# Tuning a nanobody against L-rhamnose mutarotase

The target is a bacterial L-rhamnose mutarotase, an enzyme that interconverts the α and β forms of the sugar rhamnose.

Target sequence: MNRRFGQIIRLKPEGADAYIRYHSAVWKDVLDTIKQCHITNYSIYHKDNILFAYFEYAGNDFEGDMDKMAADPETQKWWAVVKPLMEPIETRNANEFWADMEEIFHLD

The site combines a loop, Lys12 to Gly15, with two helical stretches. One carries Asp17, Ala18, Arg21 and Tyr22, and the other includes Val81, Pro84 and Leu85.

The binder is a 119-residue nanobody, numbered sequentially rather than by an antibody scheme.

Starting sequence: QVQLVESGGGLVQAGGTLKLSCAASGSIEDFNILAWYRQAPGKQRELVASIVLDDLTFYADSVKGRFTISKDNAENTLYLRMNSLKPEDTAVYYCKAHIQERGESYDYWGQGTQVTVSS

This is the structural model for those sequences.
């Protein structure tokens, strides 16, 4: 059974248009790394400079796969472009960039 | 610590042109986002235009086609060229710079320059 993740973050007004434009053509090596880390059904939604992301994890070692993603040089370059455009929310847990959301309903 | 100083504001008649400058005390090339904001009396500060890296520019609908944002890395200066000015463009204009280094984010704001457009 895949683990489900819902995440939220804000966009800076001055970077929001750029963020959306960059996501119309995400770099192939970044997409490949996401897939190699067993992330599927990954969607990012935008409204009013709020981002909501949903994805599923189909692997056996989530922490190990996230460490692998963070070590990838192309992913690091991609994050250097897009992370400055975002604004973490104040109520996030420690060490979060995107804030994890509690799942309150699920239907198979 | 980076300081930003705006200049070039003033009084101009409707239809006129102004060019605002924002001089930075450090290298402007290193900033992830450079932006102009404005604030009219009694209103919230609003984004006017931005540059992300040396790549993408954004303009608010109210200024698109009339204003041009640009930068000169050698002079460490951000510009806003304002054409076809209208009375509703009257505001204090602020430059903003954002940089992320080693996982830390820094925002810098200038003190503002007054632009007044008479009818």
């Amino acid at each position: 059974m895949n683990r489900r993740f819902g995440q939220i973050i804000r966009l800076k007004p001055e970077g929001a248009d750029a963020y959306i434009r960059y996501h119309s053509a995400v770099w192939k090596d970044v997409l490949d790394t996401i897939k190699q880390c067993h992330i599927t059904n990954y969607s990012i939604y935008h409204k009013d400079n709020i981002l909501f992301a949903y994805f599923e994890y189909a692997g056996n070692d989530f922490e190990g796969d996230m460490d692998k993603m963070a070590a990838d040089p192309e992913t690091q370059k991609w994050w250097a472009v897009v992370k400055p455009l975002m604004e973490p929310i104040e109520t996030r847990n420690a060490n979060e960039f995107w804030a994890d959301m509690e799942e309150i309903f699920h239907l198979d | 610590q980076v300081q930003l100083v705006e200049s070039g504001g003033g009084l101009v008649q409707a239809g006129g042109t102004l060019k605002l400058s924002c001089a930075a005390s450090g290298s402007i090339e290193d900033f992830n986002i450079l932006a102009w904001y404005r604030q009219a009396p009694g209103k919230q500060r609003e984004l006017v235009a931005s540059i992300v890296l040396d790549d993408l520019t954004f303009y608010a609908d109210s200024v698109k086609g009339r204003f041009t944002i640009s930068k000169d890395n050698a002079e460490n200066t951000l510009y806003l060229r304002m054409n076809s000015l209208k009375p509703e463009d009257t505001a204090v204009y602020y430059c903003k710079a954002h940089i992320q280094e080693r996982g830390e984010s820094y925002d810098y704001w200038g003190q503002g320059t007054q632009v007044t457009v008479s009818s």

All structures and binding effects here are computed, and none has been tested experimentally. Each variant adds one mutation to the running best, initially the starting design.

## Leucine in place of Ile99

Problem: Does leucine in place of Ile99 in CDR3 undermine what the starting design does well?

Solution: No, it is predicted to build on it. Neither residue keeps a steady hold on the target, so contacts do not explain the gain. Leu99 carries forward.

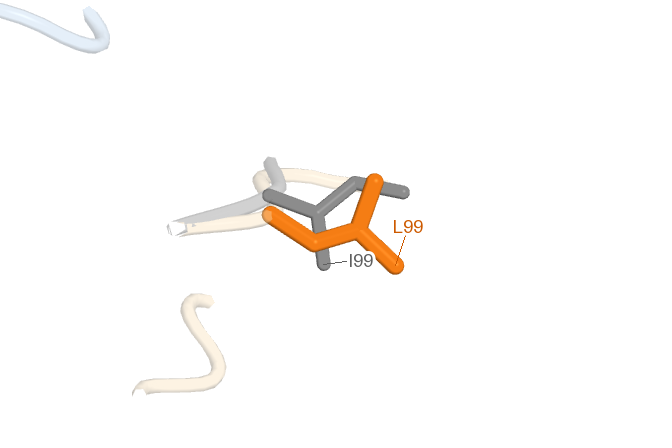
Leucine (orange) in place of Ile99 (gray), with no target residue (blue in these close-ups) near enough to draw. Here and below, any dashes link polar atoms that lie close in one sampled model; the text follows the consensus of the predictions, so the two can differ.

## Serine in place of Phe58

Problem: Is serine in place of Phe58 in CDR2 harmful or helpful to the complex?

Solution: Helpful, by prediction. Phenylalanine only rests against the target's Asp17, while serine keeps that contact and adds a hydrogen bond. A hydroxyl probably suits the carboxylate better than a bare ring does. Ser58 joins the running best.

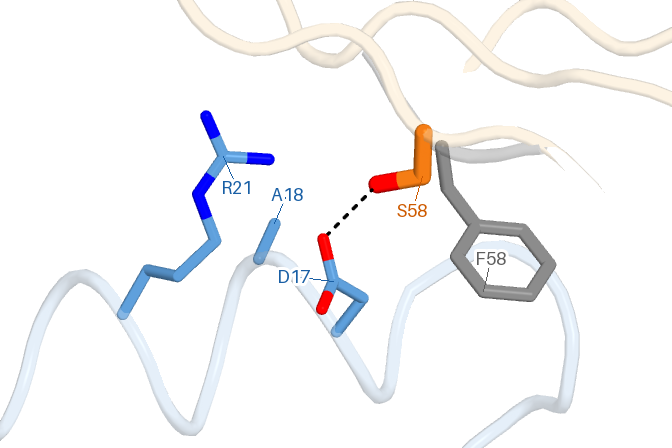
Serine in place of Phe58, beside target Asp17, Ala18 and Arg21.

## Isoleucine in place of Asn32

Problem: How does the variant with isoleucine in place of Asn32 in CDR1 compare with the running best?

Solution: Its predicted affinity falls short. Both side chains lie against the target's Pro84, so the greasier one gains no new partner. The contacts leave the loss unexplained, and Asn32 stays.

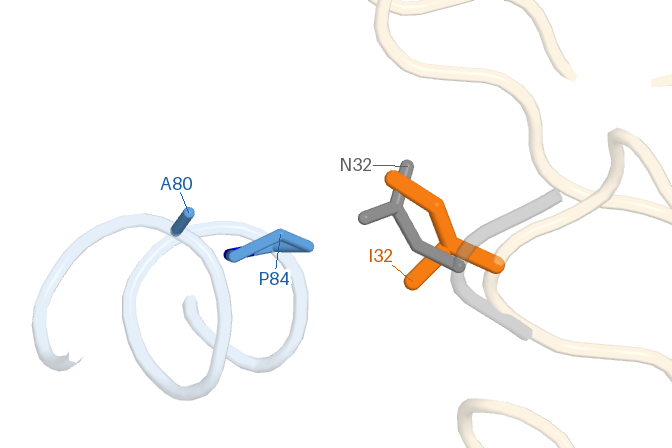
Isoleucine in place of Asn32, near target Ala80 and Pro84.

## Valine in place of His98

Problem: Is binding preserved, improved or reduced with valine in place of His98 in CDR3?

Solution: Preserved, in the model. Valine meets the target's Lys12 as histidine does. Elsewhere, binder Asp55 gains a salt bridge to target Arg21 and the framework adds packing, while binder Leu56 loses target Tyr22 and binder Thr57 loses its backbone bond to Arg21. These shifts may cancel out. His98 remains.

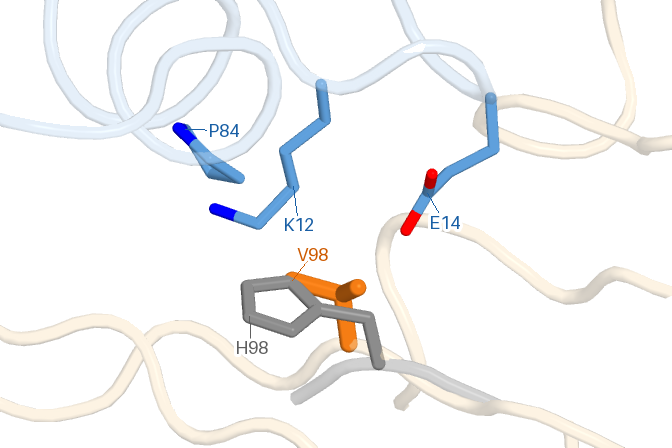
Valine in place of His98, with target Lys12, Glu14 and Pro84.

## Leucine in place of Ser58

Problem: Does leucine in place of Ser58 in CDR2 undermine the running best?

Solution: Yes, severely, according to the prediction. Serine hydrogen-bonds to the target's Asp17, which leucine's side chain cannot do, and the variant finds no reliable binding position. A branched hydrocarbon may sit badly beside that charge. Ser58 stays.

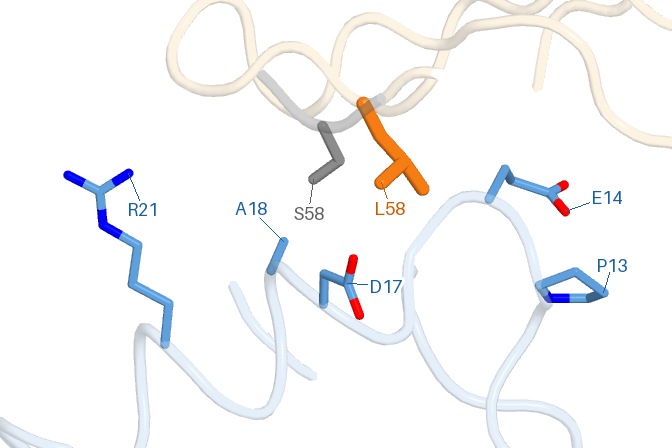
Leucine in place of Ser58, near target Glu14, Asp17 and Arg21.

## Tyrosine in place of Ser58

Problem: Is tyrosine in place of Ser58 harmful or helpful?

Solution: Neither; the computed effect is roughly neutral. Tyrosine leans on the target's Asp17 without serine's hydrogen bond, so neither that bond nor small size is essential. The two favored residues here share a hydroxyl that phenylalanine and leucine lack, suggesting that some polarity matters. Ser58 is kept.

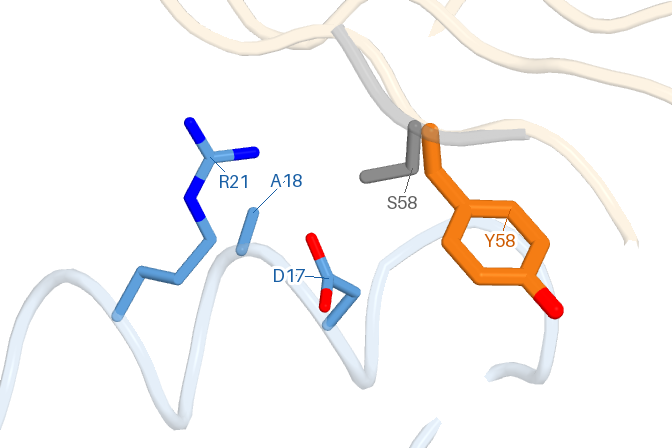
Tyrosine in place of Ser58, beside target Asp17, Ala18 and Arg21.

## Arginine in place of Lys96

Problem: How does arginine in place of Lys96 in CDR3 compare with the running best?

Solution: It falls short in predicted affinity. Both residues pack against the target's Glu14 and form a salt bridge with it. The contacts show no cause, though arginine's broader tip may fit less comfortably. Lys96 stays.

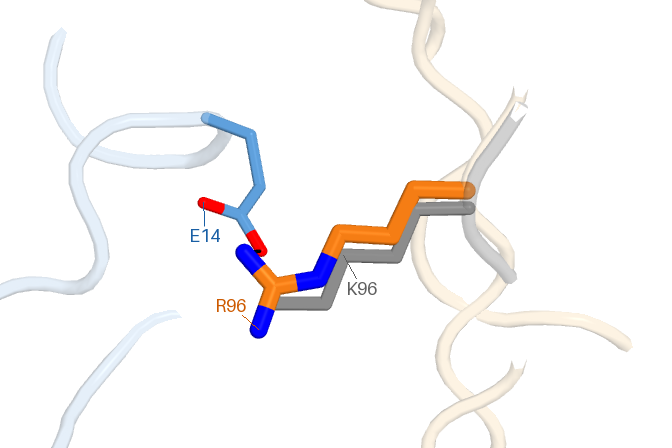
Arginine in place of Lys96, beside target Glu14.

## Methionine in place of Leu53

Problem: Is binding preserved, improved or reduced with methionine in place of Leu53 in CDR2?

Solution: Reduced, the model predicts. Methionine keeps leucine's contact with the target's Val81, and binder Tyr37 gains packing on target Glu14. No contact is lost, but ordering a more flexible side chain may carry a cost. Leu53 remains.

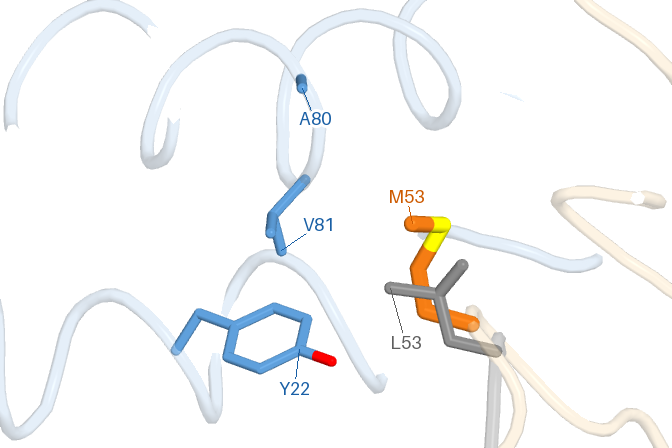
Methionine in place of Leu53, near target Tyr22, Ala80 and Val81.

## Alanine in place of Val52

Problem: Does alanine in place of Val52 in CDR2 undermine the running best?

Solution: Yes, the predicted loss is large. Valine spans the target's Ala18 and Leu85, touching both helical stretches. With alanine, no dependable arrangement of the complex emerges, perhaps because a lone methyl leaves this hydrophobic spot underfilled. Val52 stays.

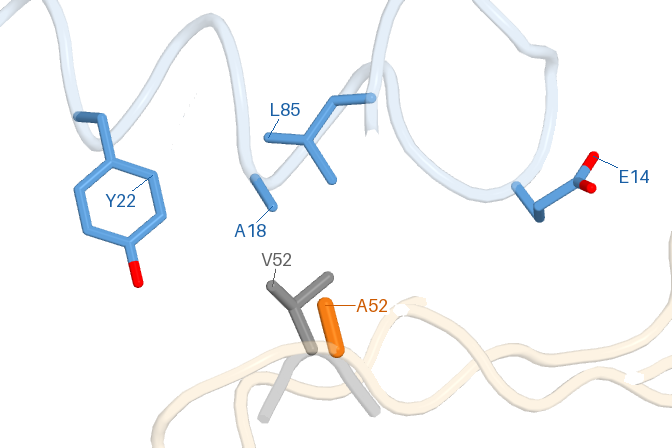
Alanine in place of Val52, with target Glu14, Ala18, Tyr22 and Leu85.

## Serine in place of Asp55

Problem: Is serine in place of Asp55 in CDR2 harmful or helpful?

Solution: Very harmful, by prediction. Aspartate hydrogen-bonds to the target's Tyr22, whereas serine makes no lasting contact. Being shorter and uncharged, it is probably a poorer partner for the tyrosine hydroxyl. Asp55 is retained.

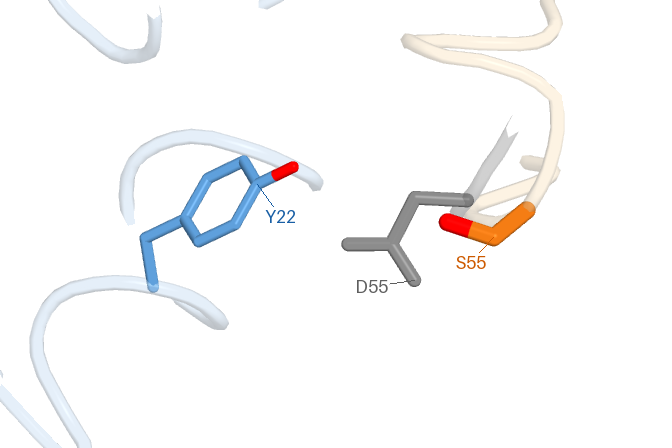
Serine in place of Asp55, near target Tyr22.

## Leucine in place of Ile33

Problem: How does the variant with leucine in place of Ile33 in CDR1 measure up to the running best?

Solution: Its modeled affinity is lower. Both isomers touch the target's Glu14 and Leu85. However, while the framework gains packing on the target loop, binder Asn32, Leu53 and Asp55 lose their respective contacts with target Pro84, Val81 and Tyr22. The altered branching may ease the nanobody away from the helices. Ile33 stays.

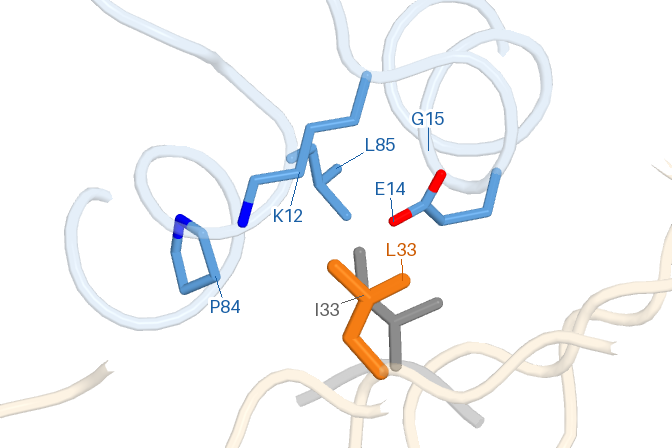
Leucine in place of Ile33, with target Lys12, Glu14, Pro84 and Leu85.

## Isoleucine in place of Leu56

Problem: Is binding preserved, improved or reduced with isoleucine in place of Leu56 in CDR2?

Solution: It is expected to be preserved. Isoleucine covers the same target residues, Ala18, Arg21 and Tyr22, and the framework packs a little more against the target loop. Similar hydrophobic bulk seems to suffice. Leu56 remains.

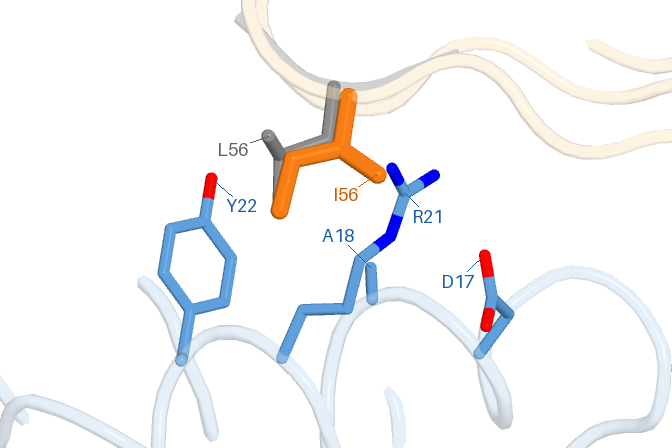
Isoleucine in place of Leu56, beside target Ala18, Arg21 and Tyr22.

## Alanine in place of Leu56

Problem: Does alanine in place of Leu56 undermine the running best?

Solution: Yes, predicted binding drops sharply. Leucine covers the target's Ala18, Arg21 and Tyr22, but alanine only grazes Arg21. Binder Asp54 takes over the Tyr22 hydrogen bond from Asp55, while binder Val52 and Leu53 lose target Leu85 and Val81. Bulk here apparently helps seat the whole of CDR2, so Leu56 stays.

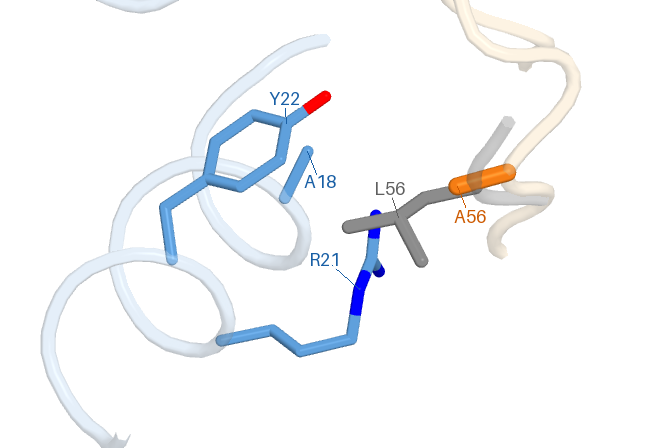
Alanine in place of Leu56, beside target Ala18, Arg21 and Tyr22.

## Phenylalanine in place of Gln100

Problem: Is phenylalanine in place of Gln100 in CDR3 harmful or helpful?

Solution: Helpful, the model suggests. Glutamine touches only the target's Pro84, while the ring also reaches target Lys83 and Phe97. Proline, phenylalanine and a lysine's hydrocarbon stem all offer nonpolar surface, which likely suits an aromatic partner. Binder His98 also gains a hydrogen bond to the Pro84 backbone. Phe100 carries forward.

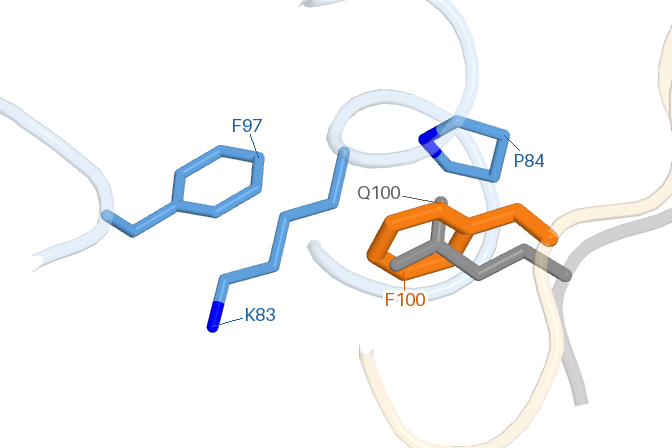
Phenylalanine in place of Gln100, with target Lys83, Pro84 and Phe97.

## Valine in place of His98, alongside Phe100

Problem: With Phe100 present, how does valine in place of His98 compare with the running best?

Solution: It comes out ahead in predicted affinity. Valine gives up histidine's bond to the target's Pro84 backbone, keeps target Lys12 and adds packing on target Glu14. Binder Tyr37 also packs on Glu14, and binder Ser105 hydrogen-bonds to Lys12. The same mutation was neutral earlier, so Phe100 may position CDR3 in a way that favors valine. Val98 is adopted.

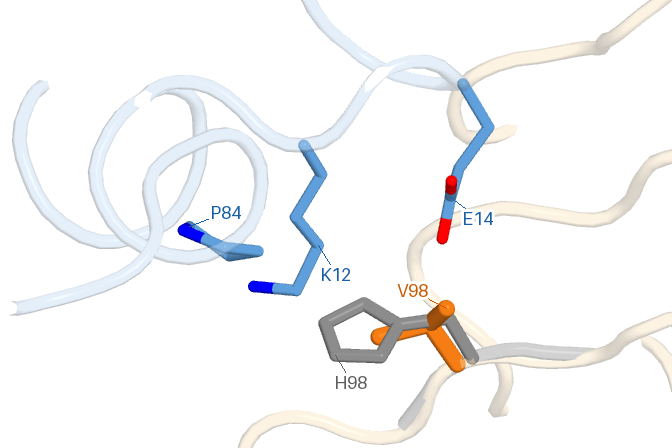
Valine in place of His98, near target Lys12, Glu14 and Pro84.

## Methionine in place of Ser50

Problem: Is binding preserved, improved or reduced with methionine in place of Ser50 in CDR2?

Solution: Greatly reduced, by prediction. Serine nestles against the target's Glu14 and hydrogen-bonds to its backbone, whereas methionine merely brushes target Glu14, Ala18 and Leu85. Binder Ile33 slides from Glu14 and Leu85 to target Pro84, and binder Val52 from Ala18 to target Tyr22. The longer side chain probably displaces the nanobody. Ser50 stays.

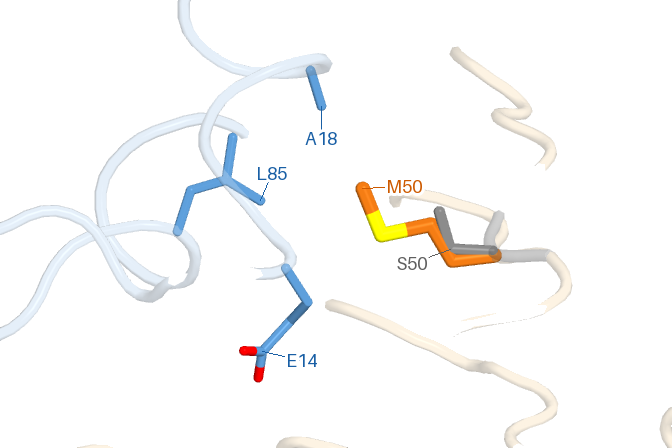
Methionine in place of Ser50, with the old binder laid onto the new pose, near target Glu14, Ala18 and Leu85.

## Aspartate in place of Thr57

Problem: Does aspartate in place of Thr57 in CDR2 undermine the running best?

Solution: No, it is predicted to keep pace. Both residues hydrogen-bond to the target's Arg21 through their own backbone, which likely makes the side chain less important. The added charge forms no salt bridge, and Thr57 is kept.

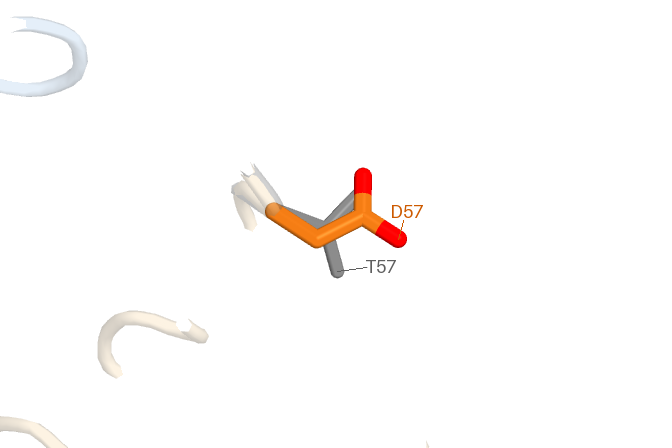
Aspartate in place of Thr57, with no target residue near enough to draw.

## The final design

The overall best has serine in place of Phe58, valine in place of His98, leucine in place of Ile99 and phenylalanine in place of Gln100. It is predicted to bind far better than the starting design, with a confidently modeled interface.

Final sequence: QVQLVESGGGLVQAGGTLKLSCAASGSIEDFNILAWYRQAPGKQRELVASIVLDDLTSYADSVKGRFTISKDNAENTLYLRMNSLKPEDTAVYYCKAVLFERGESYDYWGQGTQVTVSS

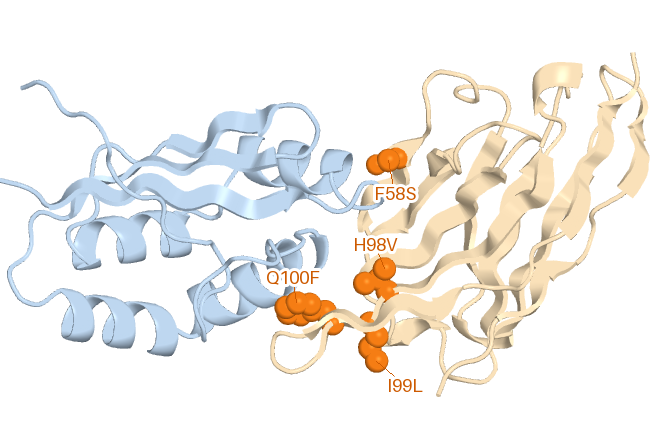
The final complex, with the target pale blue, the binder pale orange and the mutated side chains as orange spheres.

## What this target wants from a binder

Around the target's Glu14, the predictions favor a close-fitting set of binder residues: a small hydrogen-bonding serine at 50, lysine at 96 for the salt bridge, isoleucine at 33 and a hydrogen bond from framework Tyr37.

Along the helices, they favor hydrophobic bulk in CDR2: valine at 52 against target Ala18 and Leu85, leucine at 53 against Val81, and leucine or isoleucine at 56. Binder Asp55 pairs with target Tyr22, and serine or tyrosine at 58 suits target Asp17. Position 57 accepts threonine or aspartate.

In CDR3, they favor phenylalanine at 100 against target Lys83, Pro84 and Phe97, with valine at 98 once that ring is present. Leucine at 99 helps for reasons the contacts do not reveal.

The largest predicted losses come from shrinking binder positions 52 or 56 to alanine, or from placing serine at 55, methionine at 50 or leucine at 58. Isoleucine at 32, leucine at 33, methionine at 53 and arginine at 96 are also disfavored, even though each keeps its predecessor's target partners.